# Antibody mutations at the surface of a streptococcal acyl carrier protein

The target was acyl carrier protein from Streptococcus: MTRQAIFEKVVAIAAEYLEEGVVLTEESSVQDGFADSVQLMEFIISLEDAFGIEISDDAVDQFSNLGSVVDYIEANIS

The starting antibody Fv, numbered sequentially along each chain, was: VH: QVQLVQSGSELKKPGASVKVSCKASEYTFTYSRMNWVKQAPGQGFEWMGWISTNTGKPTYAQGFTGRFVFSLDTSVSTAYLQISSLKAEDTATYYCANSKLFLPVYWGQGTTVTVSS VL: DVVMTQTPPSLPVNPGEPASISCRSSQSLELFPSRTFLHWYLQKPGQSPQLLIYKLSKRASGVPDRFSGSGSGTDFTLKISWVEAEDVGVYFCSQSLGIPTTFGGGTKLEIK

The two are predicted to dock like this:
């Protein structure tokens, strides 16, 4: 799966939590997309299901922008 | 390490305004939220809300949606809290606190605003 | 809003003795699997708060291992296995599960 394809799938999942009209890039802040910790964890679980991976609590703590999320997924897809 | 340096303490009369600044000393000002937290004398903490350091969009806690305005100047890595129409009940120490995700990690030294006649 | 209830309000201890501070939340702070959004801060005299323990039991950078956090659901405990003079101050629990972020009323730790 290409990095671009990973990014597009991440964006599709993230868009469910965002205000309409928000344009997402790899520089988009992870924490700005979510109202609280519950919503963030729902996003993380959706990513795990969509890519068939596990995302550790320590990995979540290191996410800053969507690029860092895509980097993690790319490194963890077999 | 993020360091947050706040503007000096202020003595104000009721009805006046105050603008507290909170300057980040490191250039990693983005990808965070700057919280404002009130501590009235001898009391615990009351979260006032935050502002996104990426978008500048504020979120206010209930009770802080009127006279309180959060803003940013990203060119100098500074967040601001403005309080208008000051009341005696606004007497408190105000902290800025930088969040990682939803967790305030780094706190400014506090700015004491005293409102008296 | 999640209400955080902290006991005791004041805790005098001798140096070298253990200390224990309780915090209760009005709703569970756990999310599956095993994420707990409960944190502890220390406000030393004349200082701003510093993060001590986050996500239940994780020590912040530079925090001695004599500090430990535990608990589950709605009941949480901060333990100091032996108290030193530098530990004086007010301890606050806090939750980051929901908005608004809320804090316990504080526990003032004093040296007898």
């Amino acid at each position: 799966m290409t990095r671009q394809a990973i990014f597009e799938k991440v964006v599709a999942i993230a868009a469910e939590y965002l205000e309409e009209g928000v344009v997402l890039t790899e520089e988009s802040s992870v924490q700005d997309g979510f109202a609280d910790s519950v919503q963030l964890m729902e996003f993380i679980i959706s990513l795990e299901d969509a890519f068939g991976i596990e995302i550790s609590d320590d990995a979540v703590d290191q996410f800053s922008n969507l690029g860092s999320v895509v980097d993690y997924i790319e490194a963890n897809i077999s | 390490q993020v360091q947050l340096v706040q503007s000096g303490s202020e003595l104000k009369k009721p009805g006046a305004s105050v603008k507290v600044s909170c300057k980040a000393s490191e250039y990693t000002f983005t990808y965070s939220r700057m919280n404002w937290v009130k501590q009235a004398p001898g009391q615990g903490f009351e979260w006032m809300g935050w502002i996104s350091t990426n978008t500048g969009k504020p979120t206010y806690a209930q009770g802080f949606t009127g006279r309180f305005v959060f803003s940013l100047d990203t060119s100098v890595s500074t967040a601001y809290l403005q309080i208008s129409s000051l009341k005696a009940e606004d007497t408190a120490t105000y902290y800025c606190a930088n969040s990682k995700l939803f967790l305030p990690v780094y706190w400014g030294q506090g700015t004491t605003v005293t409102v008296s006649s | 809003d999640v209400v955080m209830t902290q006991t005791p309000p004041s805790l005098p201890v001798n140096p070298g003795e253990p200390a224990s501070i309780s915090c209760r939340s009005s709703q569970s702070l756990e999310l599956f699997p095993s994420r707990t959004f409960l944190h502890w801060y220390l406000q030393k005299p004349g200082q701003s708060p510093q993060l001590l323990i986050y996500k239940l039991s994780k020590r912040a950078s530079g925090v001695p291992d004599r500090f430990s956090g535990s608990g589950s659901g709605t009941d949480f405990t901060l333990k100091i296995s032996w108290v030193e003079a530098e530990d004086v101050g007010v301890y606050f629990c806090s939750q980051s599960l929901g908005i608004p972020t809320t804090f316990g009323g504080g526990t003032k730790l004093e040296i007898k």

All structures and binding effects described here were computed, and none was measured.

## 1. Heavy F102V

Heavy F102V was predicted to destabilize the complex. In the starting design, the first template, this CDR-H3 phenylalanine lay against target F34, A35, D36, S37 and L40. Valine reached only D36. Although also hydrophobic, it was probably too short to cover the surface occupied by the ring.

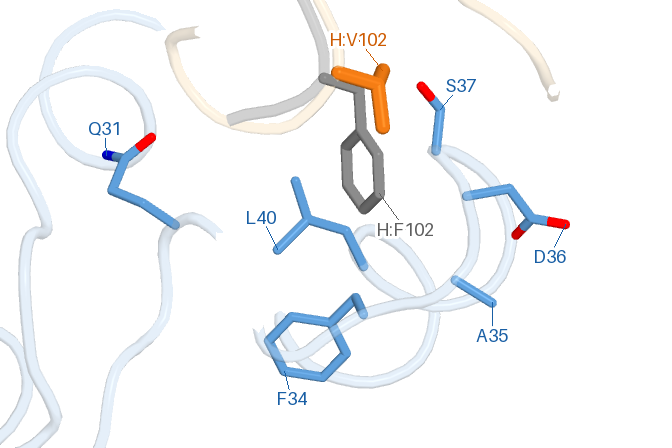
Heavy F102V is shown with target Q31, F34 to S37 and L40, with the old side chain in gray, the new one in orange and target residues in blue. In every panel, a dashed line is a polar contact in that particular model; a bond that most other predictions lack is treated as absent in the text.

## 2. Heavy L101G

The modelled interface deteriorated with heavy L101G. This CDR-H3 leucine had packed against target L40 while its backbone hydrogen-bonded to target Q31. Glycine only grazed Q31, and heavy Y31 also lost contacts. Removing the side chain sacrificed hydrophobic packing and may have loosened the loop.

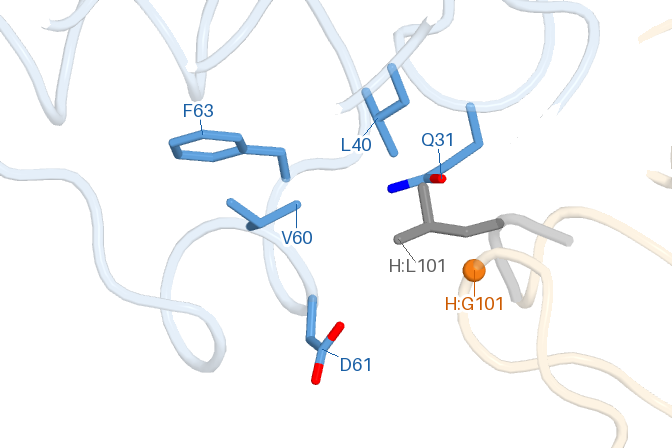
Heavy L101G is shown with target Q31, L40, V60, D61 and F63.

## 3. Heavy S99Q

Heavy S99Q left predicted stability about the same. Serine at this CDR-H3 position made only glancing contact with target Q31, and the longer glutamine did no more. Heavy Y31 lost several contacts, including a hydrogen bond to target E27, while heavy R33 gained packing against target D32. The template was kept.

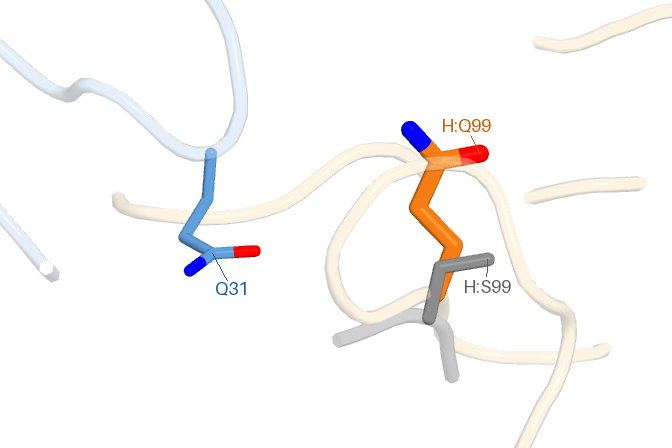
Heavy S99Q is shown beside target Q31.

## 4. Heavy L101I + heavy F102Y + light S96R

Together, heavy L101I + heavy F102Y + light S96R were predicted to destabilize the complex severely. The original heavy residues had packed on target L40 and the F34 to S37 stretch, while the backbone of light S96, in CDR-L3, bonded to target S37. The candidate could not be placed reliably on the target, so its contacts were unknown and no single mutation could be blamed.

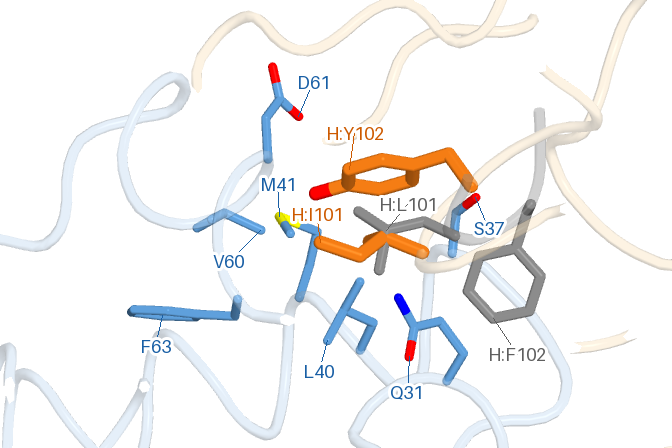
Heavy L101I + F102Y are shown with target Q31, S37, L40, M41, V60, D61 and F63.

## 5. Heavy F102Y

With heavy F102Y alone, the modelled interface deteriorated. Tyrosine retained most of the ring's packing and added hydrogen bonds to the backbone of target Q31 and F34. However, contact with target A35 disappeared, and heavy Y31 lost its hydrogen bonds to target E27 and N65. Accommodating the hydroxyl, and stripping water from it, may have cost more than the new bonds repaid.

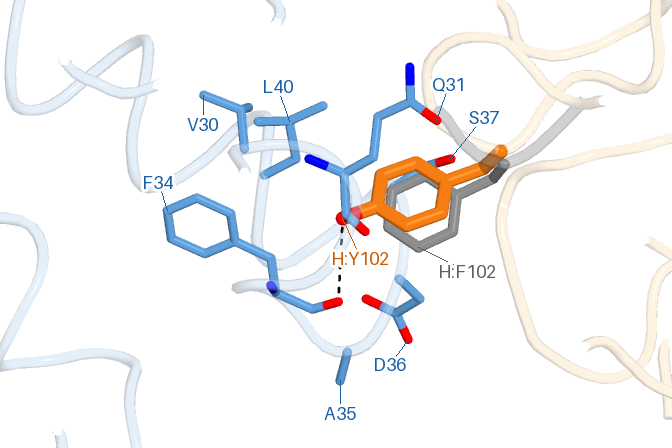
Heavy F102Y is shown with target V30, Q31, F34 to S37 and L40.

## 6. Light R35D

Light R35D was predicted to destabilize the complex. The CDR-L1 arginine had rested against target M41 and formed a salt bridge with target D57. Aspartate lost both interactions and placed a negative charge near D57. Replacing attraction with repulsion on this acidic surface was the likely cause.

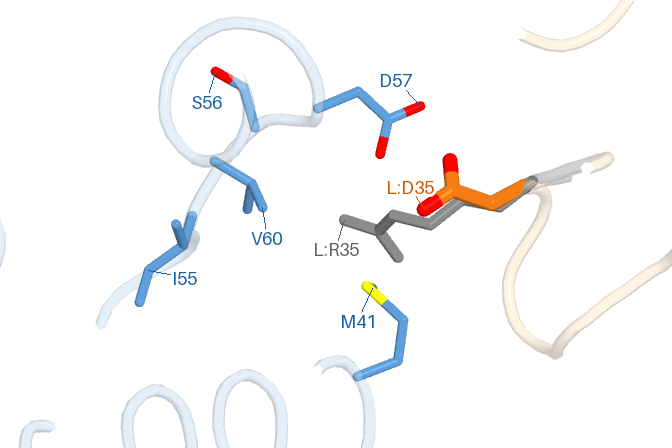
Light R35D is shown with target M41, I55, S56, D57 and V60.

## 7. Heavy S99A

The modelled interface neither improved nor deteriorated appreciably with heavy S99A. Where serine had scarcely met target Q31, alanine bonded to it through the backbone, as did heavy F102. These gains came with the loss of heavy Y31's hydrogen bonds to target E27 and Q31. As with glutamine, the side chain at heavy 99 seemed to matter little, and the template stood.

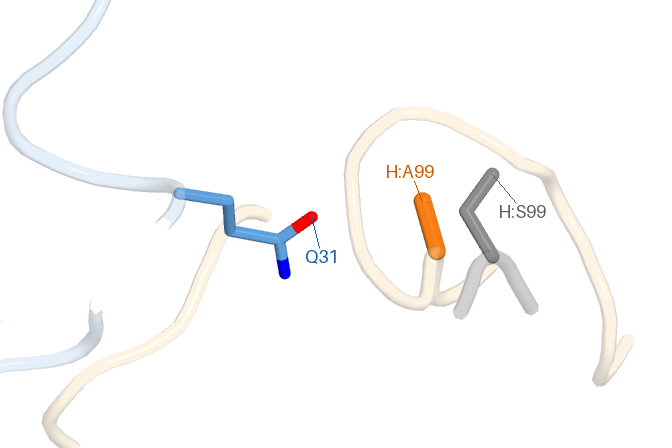
Heavy S99A is shown beside target Q31.

## 8. Heavy F102K

Heavy F102K was predicted to destabilize the complex greatly. No dependable binding arrangement emerged to replace the phenylalanine's packing across target F34 to S37 and L40. Despite the nearby target D36, this site apparently favored a broad nonpolar ring over a flexible, charged side chain that would be costly to bury.

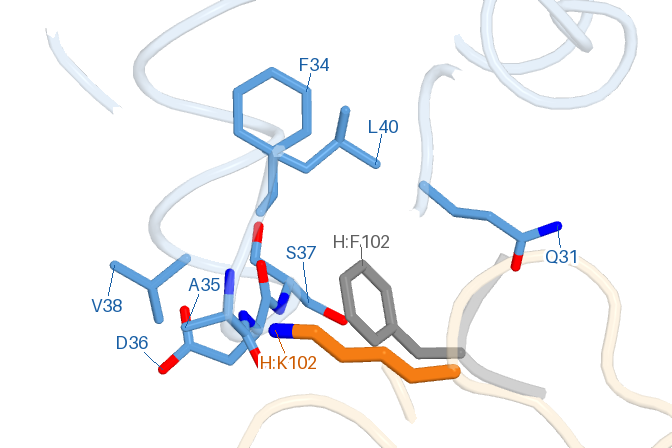
Heavy F102K is laid onto the earlier design's pose, with target Q31, F34 to V38 and L40.

## 9. Light P33K

Light P33K was predicted to stabilize the complex, and this candidate became the template. The CDR-L1 proline had made no persistent contact with the target, whereas lysine formed a salt bridge with target E48. It probably helped by pairing an unused loop position with an available acidic group. Heavy R33 also gained contacts with target D32, while heavy Y31 again lost its bond to target E27, suggesting that this bond was dispensable.

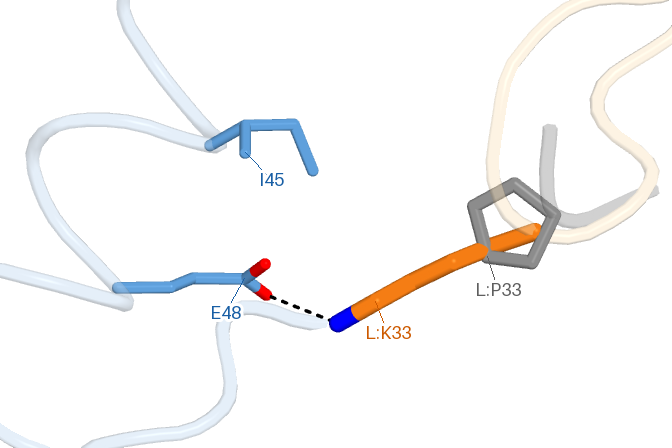
Light P33K is shown with target I45 and E48.

## 10. Heavy S32P

The modelled interface improved when heavy S32P was added, and the mutation joined light P33K in the template. This CDR-H1 serine had packed on target Q31 and D32 and hydrogen-bonded to the Q31 backbone. Proline kept the packing without the bond. Heavy Y31 gained packing on target Q31, but heavy R33 lost its bond to the target D32 backbone. These contacts did not readily explain the gain; proline may have held the loop in a shape suited to binding.

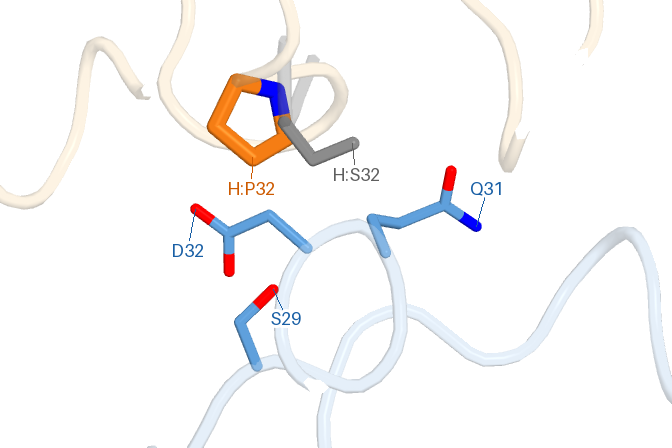
Heavy S32P is shown with target S29, Q31 and D32.

## 11. Heavy L101T + heavy F102L + light F37L

With heavy L101T + heavy F102L + light F37L, the modelled interface deteriorated sharply. In the template, heavy L101 packed on target Q31, L40 and V60, heavy F102 covered its usual patch, and light F37, in CDR-L1, met target S37 and M41. The candidate's position on the target was too uncertain to assign contacts. Shrinking these side chains together plausibly removed too much packing, although their separate effects were unresolved.

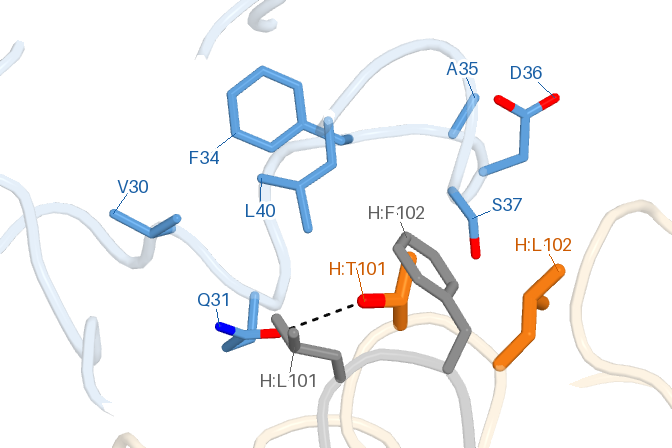
Heavy L101T + F102L are shown with target V30, Q31, F34 to S37 and L40.

## 12. Light S96D

Light S96D made little difference to predicted stability and was not adopted at this step. Aspartate kept serine's hydrogen bond to target S37, which used the antibody backbone and so did not require a particular side chain. Elsewhere, heavy W50 and N54 gained contacts with target D32, while light L97 lost its backbone bond to target S37. The changes appeared to balance.

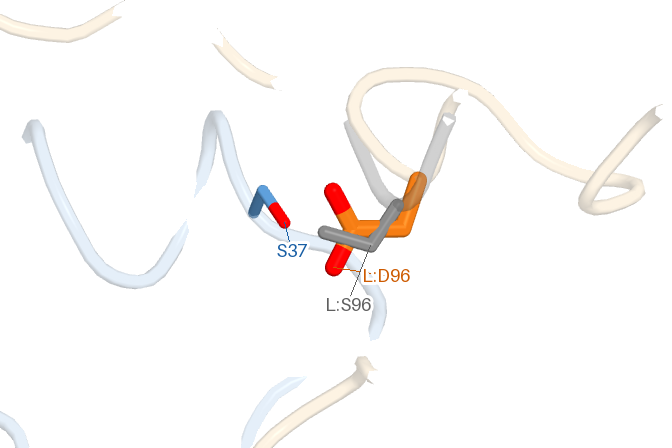
Light S96D is shown beside target S37.

## 13. Heavy L101W + light F32H + light S96D

The combination heavy L101W + light F32H + light S96D was predicted to stabilize the complex, and all three mutations entered the template. Tryptophan preserved leucine's contacts with target Q31, L40 and V60, extended the packing to target V30 and F34, and added a hydrogen bond to the V60 backbone. In CDR-L1, histidine kept phenylalanine's contact with target I45 but lost M41. Light D96 retained the backbone bond to target S37.

Fuller coverage of the hydrophobic patch by tryptophan was a plausible explanation, especially as light S96D alone had been neutral. However, neither heavy L101W nor light F32H was tested separately, so the gain could be assigned only to the combination.

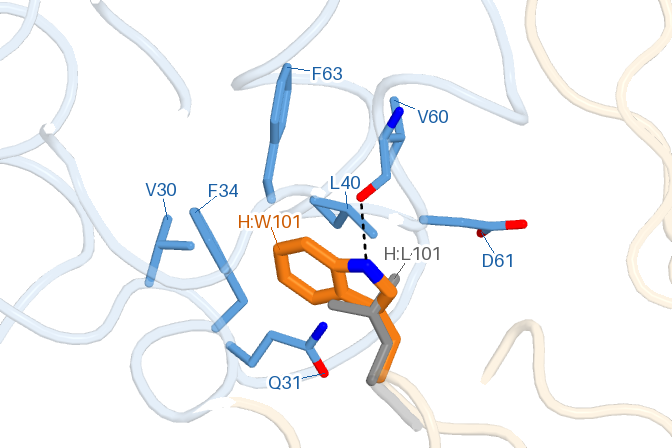
Heavy L101W is shown with target V30, Q31, F34, L40, V60, D61 and F63.

## 14. Heavy F29T + P32H + F102Q

The modelled interface deteriorated markedly with heavy F29T + P32H + F102Q, and the template was retained. In CDR-H1, threonine lost phenylalanine's packing on target S28 and S29. Histidine, replacing proline, hydrogen-bonded to target S29 and Q31 but no longer packed on D32. Glutamine bonded to target S37 and still touched D36, but gave up F34, A35 and L40. The new polar bonds apparently could not replace the lost packing, though each mutation's share was unknown.

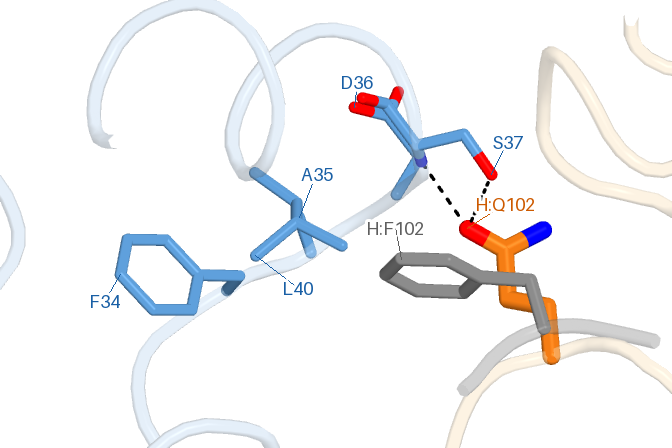
Heavy F102Q is shown with target F34 to S37 and L40.

## 15. Heavy S52H

Predicted stability was essentially unchanged by heavy S52H, which was not carried forward. The CDR-H2 serine had hydrogen-bonded to target D32; histidine packed against that residue and bonded to its backbone instead. Elsewhere, heavy R33 gained a bond to the target G33 backbone, while light K58 lost its salt bridge to target D57. The position appeared to tolerate either polar side chain.

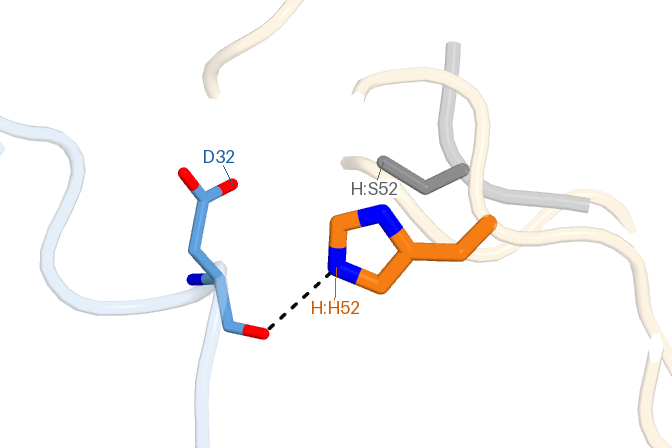
Heavy S52H is shown beside target D32.

## 16. Heavy R33S

Heavy R33S was predicted to destabilize the complex and was discarded. The CDR-H1 arginine had hydrogen-bonded to the backbone of target Q31 and F34, whereas serine made no lasting contact. Neighboring heavy F29, T30 and P32 also lost packing. Arginine's reach and hydrogen-bond donors probably helped anchor this loop to the target.

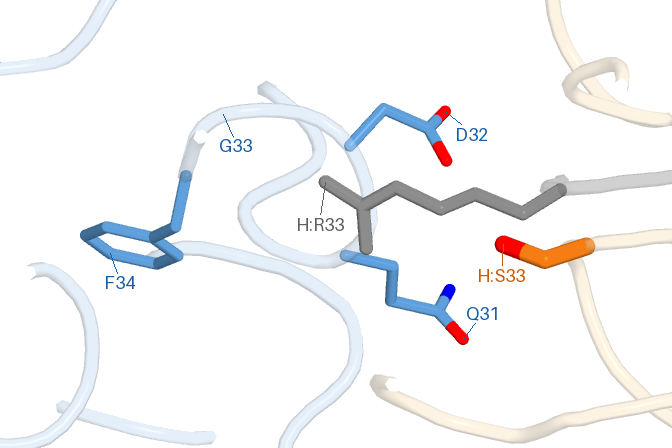
Heavy R33S is shown with target Q31, D32, G33 and F34.

## The final design and what the target favors

The best design was candidate 13, carrying heavy S32P + L101W and light F32H + P33K + S96D. Its interface was modelled with confidence, and the complex was predicted to be far more stable than at the start.

Its sequence was: VH: QVQLVQSGSELKKPGASVKVSCKASEYTFTYPRMNWVKQAPGQGFEWMGWISTNTGKPTYAQGFTGRFVFSLDTSVSTAYLQISSLKAEDTATYYCANSKWFLPVYWGQGTTVTVSS VL: DVVMTQTPPSLPVNPGEPASISCRSSQSLELHKSRTFLHWYLQKPGQSPQLLIYKLSKRASGVPDRFSGSGSGTDFTLKISWVEAEDVGVYFCSQDLGIPTTFGGGTKLEIK

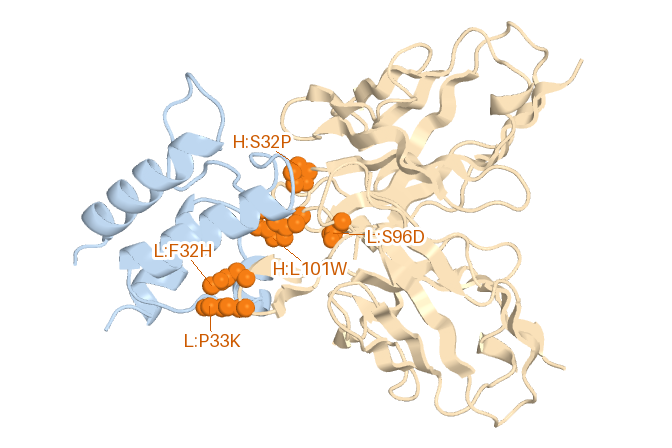
The whole final complex is shown with the target in pale blue, the antibody in pale orange and side chains that differ from the start as orange spheres.

The predictions favored large hydrophobic side chains in CDR-H3. Heavy 102 suited phenylalanine, spread over target F34 to S37 and L40, and every candidate that replaced it fared worse. Heavy 101 suited a bulky residue against target L40 and V60, with tryptophan present in the best combination. In CDR-H1, the models preferred proline to serine at heavy 32, and arginine at heavy 33 to reach the target backbone.

On the light chain, the predictions favored positive charges facing acidic residues: light K33 with target E48 and light R35 with target D57. Light K55 and K58 also paired with target acids, although neither was varied. Heavy 52 and 99 tolerated the substitutions tried, and light 96 accepted aspartate. The changes to avoid, on this computed evidence, were shrinking the CDR-H3 side chains at heavy 101 and 102, placing a negative charge beside target D57, and trading broad nonpolar packing for extra hydrogen bonds.